Engineer: The target is Nuclear receptor 2C2-associated protein from the obscura subgroup: MNVLTNVKFTCRVSSVLNKDVKQYGKQYMFDQNDDTSWSSDEGTPQWIIMTLDEPQTVTGLSLQFQGGFSGQQFTALVYSHSREGEPTYQETFYPEDINSPQRFYFKDASLTKSCSKIKLVFESMSDLFGRIIVYNFQILS

The starting binder is this nanobody, numbered sequentially along its chain: QVQLVESGGGLVQVGGSLRLSCVVSGSFSTFILLGWYRQAPGKRREMVADISSSGGTSYAGSVKGRFTISRDNAKKTSYLQMNNVKPEDTGVYYCRLVGRNSYWGQGTQVTVSS

Co-folded model of the target and the binder:
Amino acid sequence: MNVLTNVKFTCRVSSVLNKDVKQYGKQYMFDQNDDTSWSSDEGTPQWIIMTLDEPQTVTGLSLQFQGGFSGQQFTALVYSHSREGEPTYQETFYPEDINSPQRFYFKDASLTKSCSKIKLVFESMSDLFGRIIVYNFQILS
Amino acid sequence: QVQLVESGGGLVQVGGSLRLSCVVSGSFSTFILLGWYRQAPGKRREMVADISSSGGTSYAGSVKGRFTISRDNAKKTSYLQMNNVKPEDTGVYYCRLVGRNSYWGQGTQVTVSS
């Protein structure tokens, strides 16, 4: 179940290709449109920050990349509040460099029962220039 | 459906120039990147250059300063201008359209001779 359909949220991303938010912005990870995506600019790390207006019980993530522009390694940082502080949980995942949606479940979901913010930090990308392309991003309950 | 057709390959002398073209046809609403890749005999296909729908360009280090990617939106065509070519530039050059799906052309052979 995608919690983002049940709660208002804000999203920030590290960069947008050519700073063209109209064509490549963060909103295209959530519009359920097969022709649109968030596309980052060059560099490492790339990141996504999601802030939820109401705490949610979360168990995992779903990400859909473009092959050749995937995040090869990322750390998910889960917070029980949206303010600065330590995460209540973190875990590192290693996606495959493929086009199909991939799901990543937390090993200890007892520590993610009250998620108000989640940060994904992509340390490594399959693209030589550190670009990432994400067609779809979901937070799973 | 989307089709990509490369042209302009052939034999070129070391230090010479060659211009490749990639014509994109078919129905598509948007794309993210239009790129050129190459494959030398016995090697993996590698990225050479790409250009975003907004005009931003990226180049592999081995071709930076020698190759220029461009596009003509009215003709739905991407160009790869290859200057000061070297023997290691020999290979089959492929055009790629990156959007929701990835599409490849059939390739055009470039052979650099002394």
């Amino acid at each position: 179940m995608n919690v983002l359909t049940n709660v208002k949220f804000t999203c920030r991303v590290s960069s947008v290709l050519n700073k063209d938010v109209k064509q490549y912005g963060k909103q295209y990870m959530f519009d359920q449109n097969d022709d649109t995506s968030w596309s980052s600019d060059e560099g490492t790390p790339q990141w996504i920050i999601m802030t939820l207006d109401e705490p949610q019980t979360v168990t995992g993530l779903s990400l859909q990349f473009q092959g050749g522009f995937s995040g090869q390694q990322f750390t998910a940082l889960v917070y029980s509040h949206s303010r600065e502080g330590e995460p209540t949980y973190q875990e590192t995942f290693y996606p495959e460099d493929i086009n199909s949606p991939q799901r990543f479940y937390f090993k200890d979901a007892s520590l993610t029962k009250s998620c108000s913010k989640i940060k994904l930090v992509f340390e490594s990308m399959s693209d030589l220039f550190g670009r990432i392309i994400v067609y779809n991003f979901q937070i799973l309950s | 459906q989307v089709q990509l057709v490369e042209s302009g390959g052939g034999l070129v002398q070391v230090g010479g120039s060659l211009r490749l073209s990639c014509v994109v046809s078919g129905s598509f609403s948007t794309f993210i990147l239009l790129g050129w890749y190459r494959q030398a005999p016995g090697k993996r296909r590698e990225m050479v250059a790409d250009i975003s729908s907004s005009g931003g360009t990226s180049y592999a280090g081995s071709v930076k300063g020698r190759f220029t990617i461009s596009r003509d939106n009215a003709k739905k065509t991407s160009y790869l201008q290859m200057n000061n070519v070297k023997p290691e530039d020999t290979g089959v050059y492929y055009c790629r359209l990156v959007g929701r799906n990835s599409y490849w052309g059939q390739g055009t052979q470039v052979t650099v001779s002394s």

Analyst: All structures and binding effects here are computed estimates that experiments would have to confirm.

Engineer: Assess whether S52->T/S58->N, in the binder's CDR2, damages binding to the target.

Analyst: It doesn't; predicted binding is about the same. The starting nanobody can't be placed reliably on the target, so there are no old contacts to compare. In the variant, T52 rests against target L17 and hydrogen-bonds to target N18, while N58 lies against target F129. These contacts bring no clear advantage, and the starting sequence remains the working design.

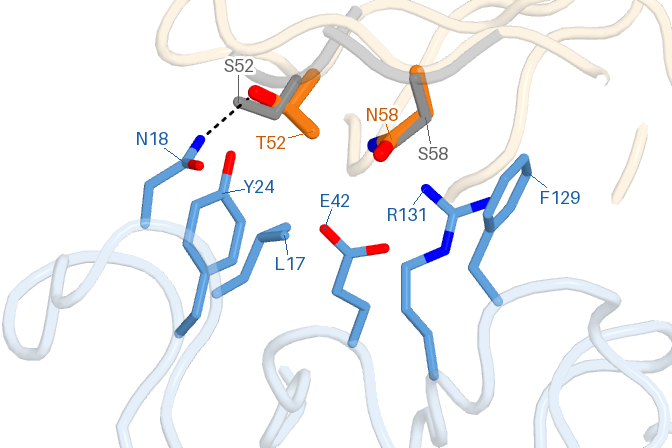
S52->T/S58->N is shown near target L17, N18, Y24, E42, F129 and R131, with old side chains gray, new ones orange and target residues blue. Only one of the repeated predictions is pictured each time, with dashes for its possible hydrogen bonds; only those that persist from model to model count as bonds in the text.

Engineer: Would I32->L/R100->Y, in CDR1 and CDR3, likely compromise the binder's hold?

Analyst: Yes, the predicted hold is weaker. Leucine moves the side chain's branch point at 32, and tyrosine replaces a positive charge with an aromatic ring at 100. Neither version has a dependable pose to show which matters, and both swaps are dropped.

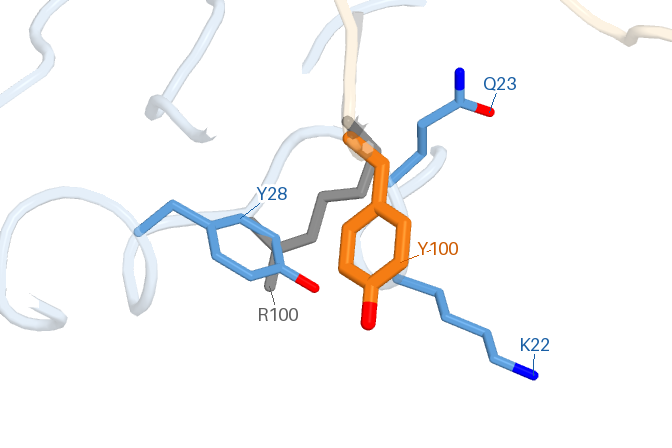
R100->Y is shown near target K22, Q23 and Y28, with the old binder laid onto the new pose.

Engineer: Could you check whether N101->T in CDR3 gives the target a stronger partner than the working design?

Analyst: No, an equivalent one is predicted. T101 makes no consistent contact with the target, which may be why exchanging these small polar residues matters little. N101 stays.

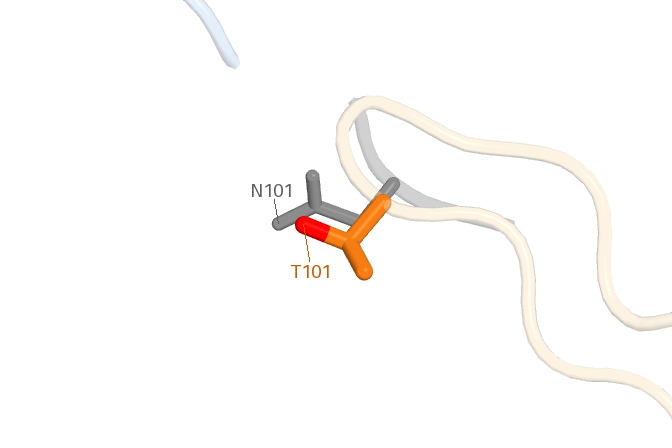
N101->T is shown with no target residue close enough to draw.

Engineer: Assess whether S29->F/I32->V in CDR1 damages binding.

Analyst: It does; predicted binding suffers. The loop gains a large ring at 29 and loses a carbon at 32. With the binder's placement uncertain before and after, contacts can't explain the decline. Neither swap is kept.

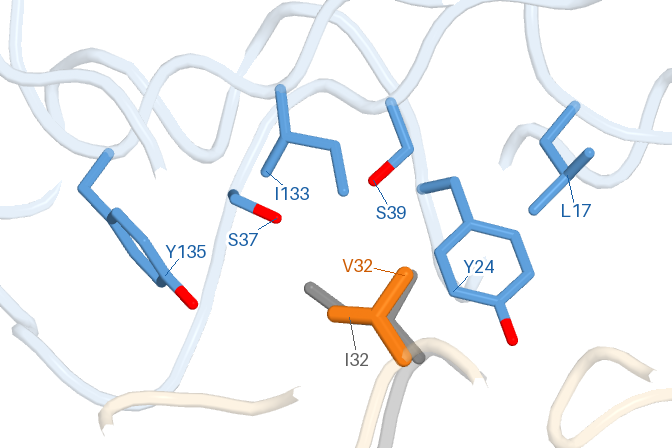
I32->V is shown with target L17, Y24, S37, S39, I133 and Y135.

Engineer: Would S53->V/Y59->W in CDR2 likely loosen the hold?

Analyst: Yes, it is expected to loosen. Both swaps add bulk and remove a hydroxyl, so crowding or lost polarity could be responsible, though there is no reliable pose to support either idea. The working design is unchanged.

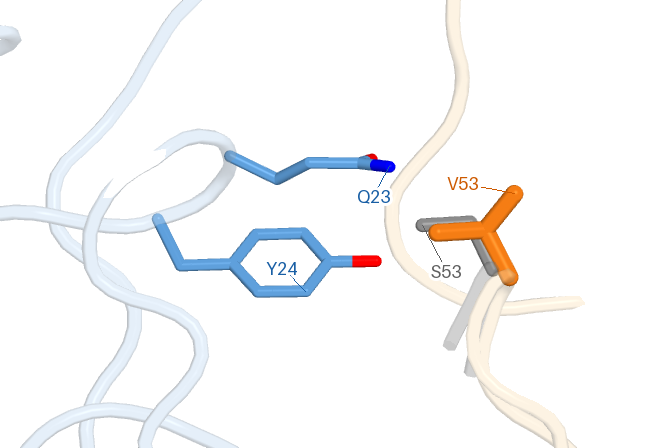
S53->V is shown beside target Q23 and Y24.

Engineer: Does S54->F in CDR2 give the target a stronger partner?

Analyst: No, a weaker one is predicted. As a lone swap, it suggests that this position suits a small polar side chain better than a large hydrophobic ring. The contacts are unresolved, and S54 stays.

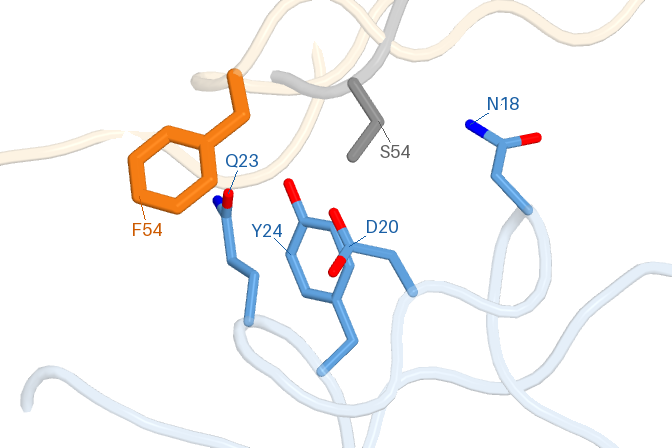
S54->F is shown with target N18, D20, Q23 and Y24.

Engineer: Assess whether S53->D/R96->L, in CDR2 and CDR3, harms binding.

Analyst: It does; computed binding declines. Adding an acid and removing an arginine both shift the binder's charge in the negative direction. Without a trustworthy pose, I can't tie the loss to charge or to either position. Both swaps are discarded.

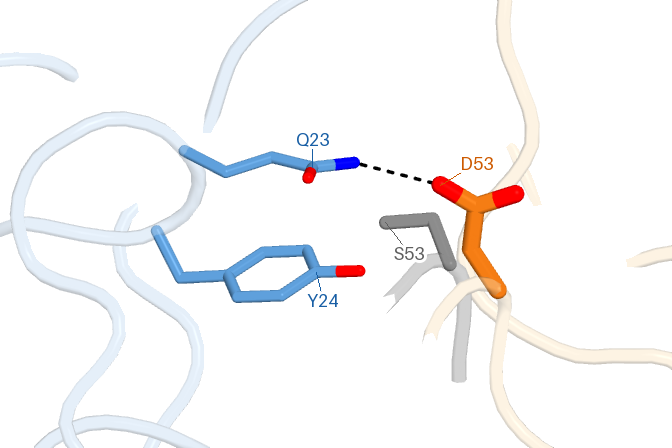
S53->D is shown beside target Q23 and Y24.

Engineer: Would S53->I/G56->I in CDR2 likely compromise the hold?

Analyst: Yes, the modelled hold weakens. Two bulky, branched residues replace small ones and may restrict how the loop turns. That is an inference from chemistry, since the binder's placement is unsettled. The binder keeps S53 and G56.

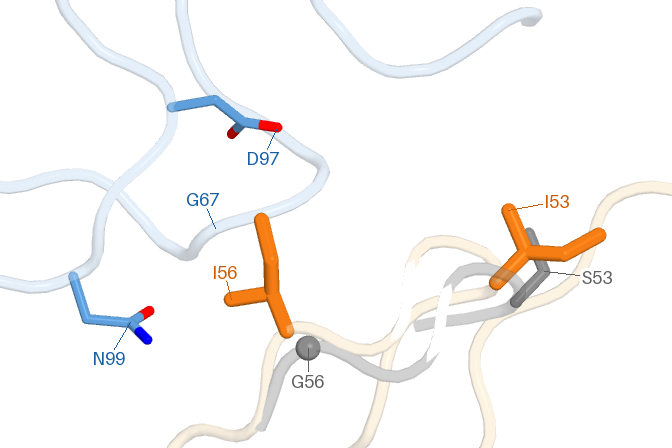
S53->I/G56->I is shown near target G67, D97 and N99, with the old binder laid onto the new pose.

Engineer: Could you check whether F31->L/L33->P in CDR1 makes a stronger partner?

Analyst: It makes a weaker one, by prediction. Position 31 loses its aromatic ring, while proline at 33 constrains the backbone and removes a hydrogen-bond donor. Either could disturb the loop, but no dependable contacts tell them apart. Neither is carried forward.

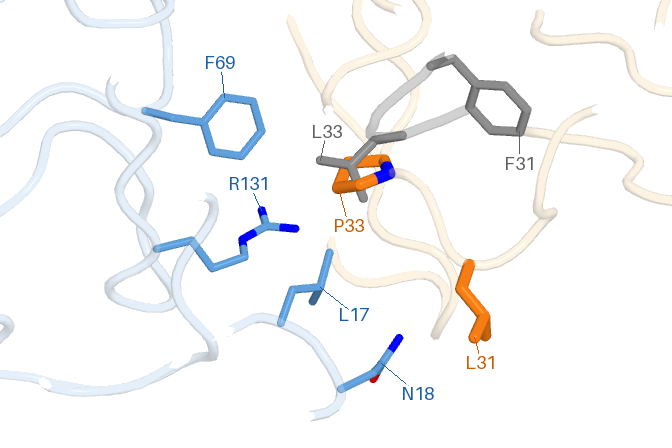
F31->L/L33->P is shown with target L17, N18, F69 and R131.

Engineer: Assess whether S52->G in CDR2 damages binding.

Analyst: It does; predicted binding suffers, so S52 stays. The pose is uncertain, but threonine was tolerated here in a paired swap and hydrogen-bonded to target N18. Serine and threonine share a hydroxyl that glycine lacks, which may be the difference.

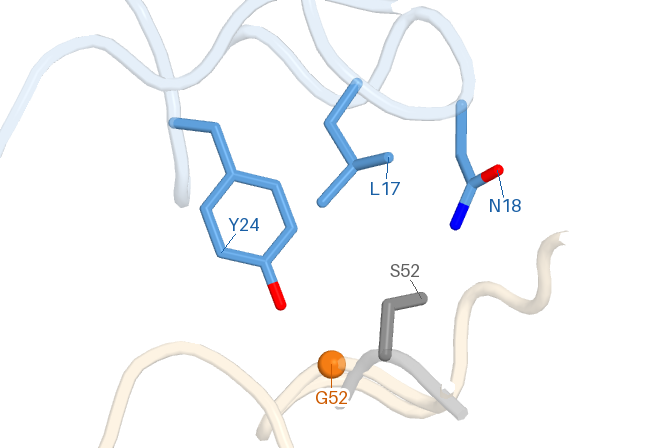
S52->G is shown with target L17, N18 and Y24.

Engineer: Would S29->G/R100->Y, in CDR1 and CDR3, likely weaken the hold?

Analyst: Yes, a weaker hold is expected, with no reliable contacts to explain it. Tyrosine at 100 has now appeared in two poorer variants, but each also altered CDR1, so it can't take the blame alone. Both swaps are dropped.

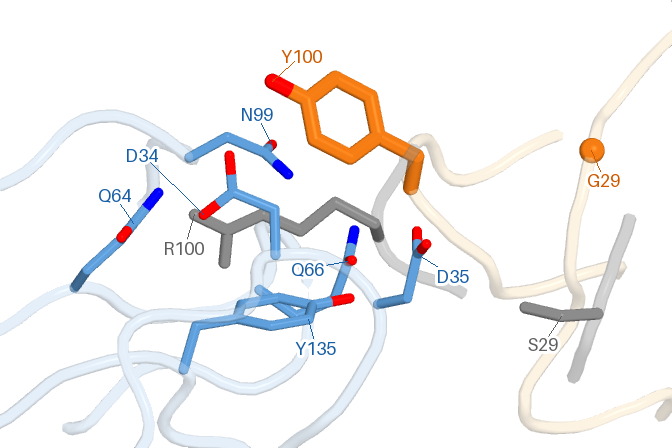
S29->G/R100->Y is shown with target D34, D35, Q64, Q66, N99 and Y135.

Engineer: Does S29->Q/I32->F in CDR1 give the target a stronger partner?

Analyst: No, the computed partner is weaker, and its placement is unclear. Both side chains grow. Leucine, valine and phenylalanine at 32 have all accompanied losses, hinting that isoleucine's shape matters, though each came with another swap. The working design is still the starting sequence.

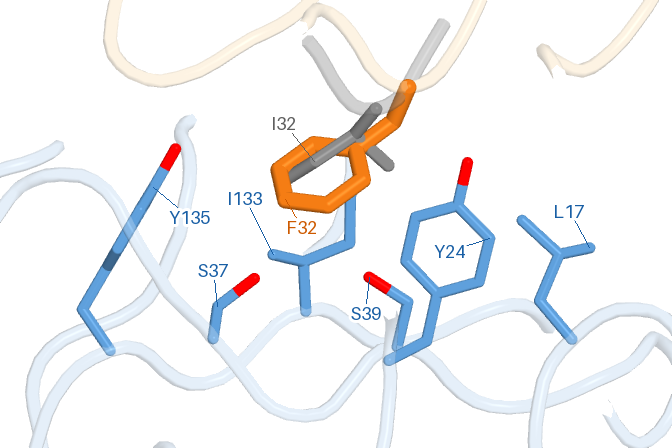
I32->F is shown with target L17, Y24, S37, S39, I133 and Y135.

Engineer: Assess whether R100->K in CDR3 damages binding.

Analyst: It doesn't; predicted binding is stable. Arginine's contacts are unknown, but K100 sits against D34 and D35, in an acidic loop of the target. Keeping the positive charge plausibly explains the similar result. The swap isn't adopted.

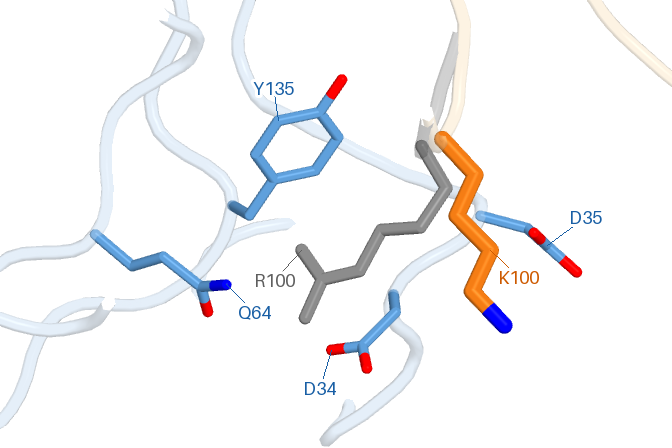
R100->K is shown with target D34, D35, Q64 and Y135.

Engineer: Would Y59->V/R100->H, in CDR2 and CDR3, likely compromise the hold?

Analyst: Unlikely; the hold is predicted to tighten. Unlike the starting sequence, this variant takes a credible pose, with H100 against target D34 and D35 and V59 just grazing target F129. Histidine offers the acidic loop a compact polar ring, while valine removes bulk at the edge of the interface. Either might help, and their effects aren't separated. Both swaps enter the working design.

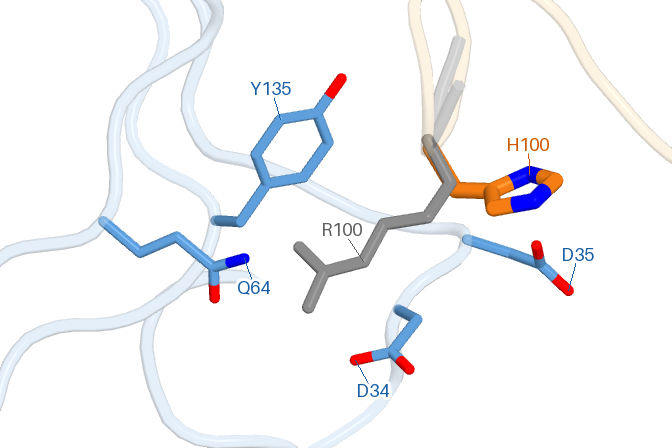
R100->H is shown with target D34, D35, Q64 and Y135.

Engineer: Could you check whether G99->L in CDR3 gives the target a stronger partner than this working design?

Analyst: Yes, a stronger partner is predicted. Glycine and leucine both hydrogen-bond through their backbone to target Y135, so the contact changes lie elsewhere. Binder T30 trades a hydrogen bond to the backbone of target D35 for one to target Q23. The backbone of binder F31 gains a bond to target Y24, and binder S102 gains one to target Q66, while binder V98 loses contact with target F69. Replacing flexible glycine may settle CDR3 and shift how the binder sits. L99 is carried forward.

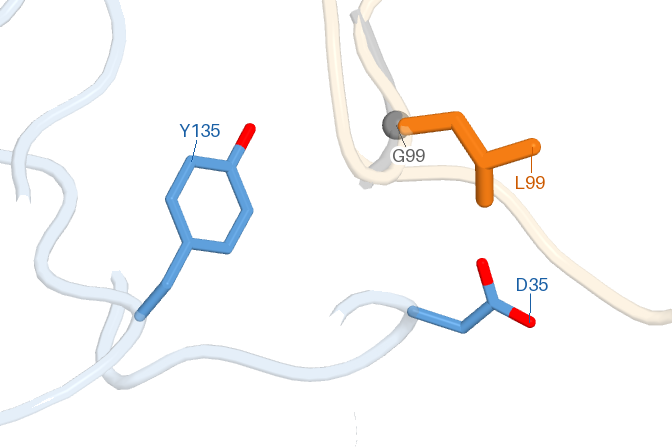
G99->L is shown with target D35 and Y135.

Engineer: Assess whether S53->G/L99->W, in CDR2 and CDR3, damages binding.

Analyst: It doesn't; predicted binding improves greatly. S53 hydrogen-bonds to Q23 and Y24 in a target helix, whereas G53 bonds only to Y24, through its backbone. W99 gives up leucine's backbone bond to target Y135 and lies against target D35. Binder I32 now meets target Y135 and binder S54 meets target D20, while the hydrogen bonds from binder T30 to target Q23 and from binder H100 to target D35 disappear.

Closer packing may outweigh the lost bonds, with glycine letting CDR2 nestle in and tryptophan supplying a broad surface. Neither swap can be credited alone, and both join the working design.

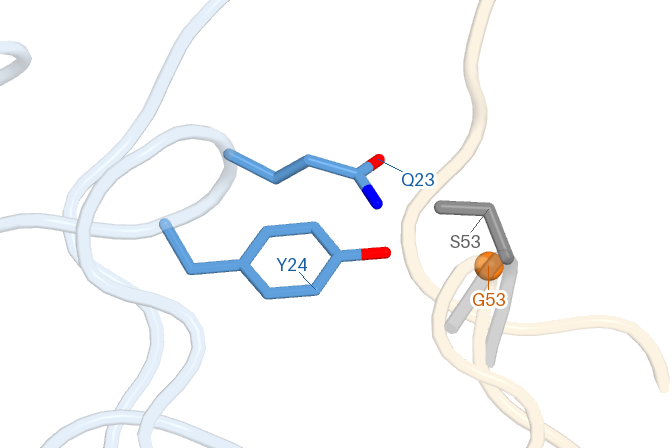
S53->G is shown beside target Q23 and Y24.

Engineer: Would L33->V in CDR1 likely compromise the hold?

Analyst: Yes, the predicted hold is far weaker. L33 presses against target F69, and with valine the binder no longer has a dependable pose. Valine is also hydrophobic, but it is shorter and branches nearer the backbone, so it may fail to reach that ring. L33 stays.

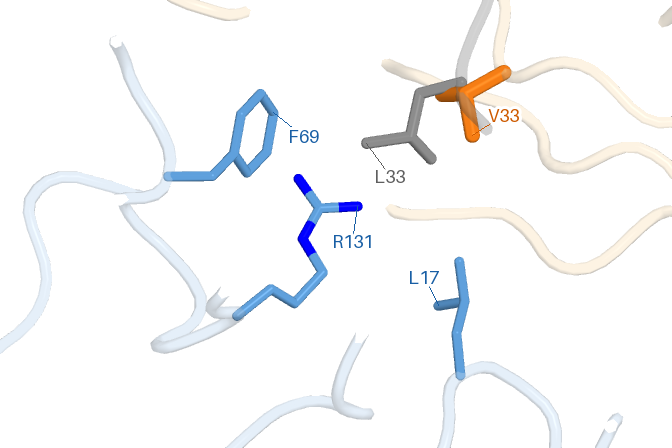
L33->V is shown near target L17, F69 and R131, with the variant laid onto the earlier design's pose.

Engineer: Does T30->S in CDR1 give the target a stronger partner?

Analyst: No, an equivalent one is expected. Both residues only brush target Q23, so threonine's extra methyl group probably contributes little. The working design keeps T30.

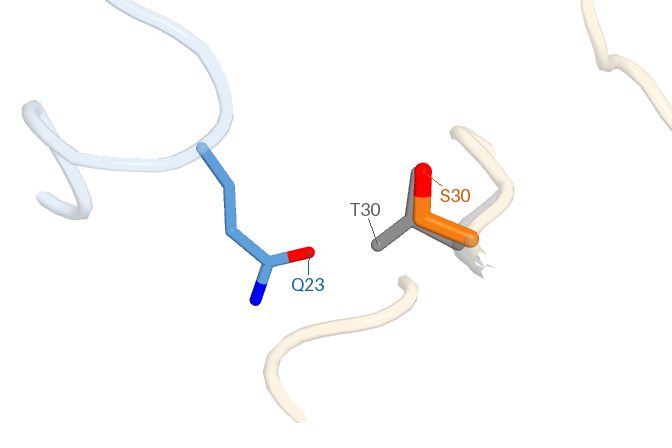
T30->S is shown beside target Q23.

Engineer: Which design is best overall?

Analyst: The one carrying S53->G/Y59->V/G99->W/R100->H relative to the start. It is predicted to bind far better than the starting nanobody, with a confidently modelled interface. Its sequence is: QVQLVESGGGLVQVGGSLRLSCVVSGSFSTFILLGWYRQAPGKRREMVADISGSGGTSVAGSVKGRFTISRDNAKKTSYLQMNNVKPEDTGVYYCRLVWHNSYWGQGTQVTVSS

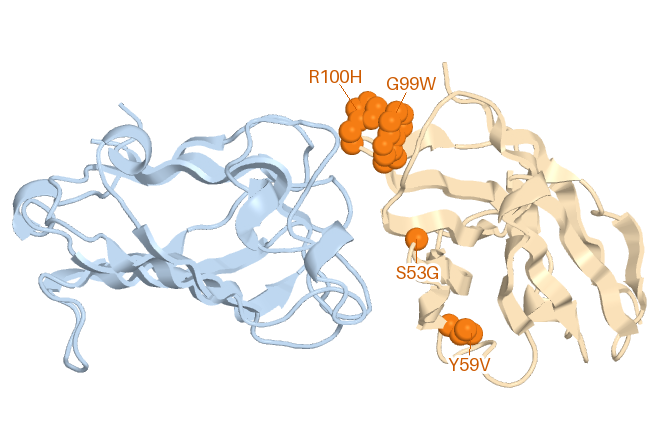
The whole final complex is shown with the target pale blue, the binder pale orange and the side chains that differ from the start as orange spheres.

Engineer: What does this target want from a binder?

Analyst: The predictions favor well-fitted hydrophobic side chains in CDR1. Leucine at 33, against target F69, has the clearest support. Isoleucine at 32 fits against target Y24, I133 and Y135, beside the backbone bond from binder F31 to target Y24.

In CDR2 they favor small and polar residues: serine at 52 against target L17 and N18, glycine at 53 beside target Y24, and serine at 54 hydrogen-bonding to target D20. Binder D50 forms a salt bridge with target R131, binder S58 hydrogen-bonds to target E42 and R131, and both S58 and framework M47 cover target F129. D50 and M47 are never varied, so their roles rest on the modelled structure alone.

In CDR3 they favor tryptophan at 99 and histidine at 100 against target D35 and D34, with the H100 backbone bonding to target Y135, although each arrives alongside a CDR2 swap. Binder R96 bonds to the backbone of target G67, and binder V98 and S102 engage target Q66. Conservative swaps at binder positions 30 and 101 matter little.

The predictions argue against shortening binder L33 to valine, removing the side chain at 52 or placing phenylalanine at 54. Less certainly, because the evidence comes from paired swaps, they also disfavor larger residues at 53, replacements for I32 and tyrosine at 100.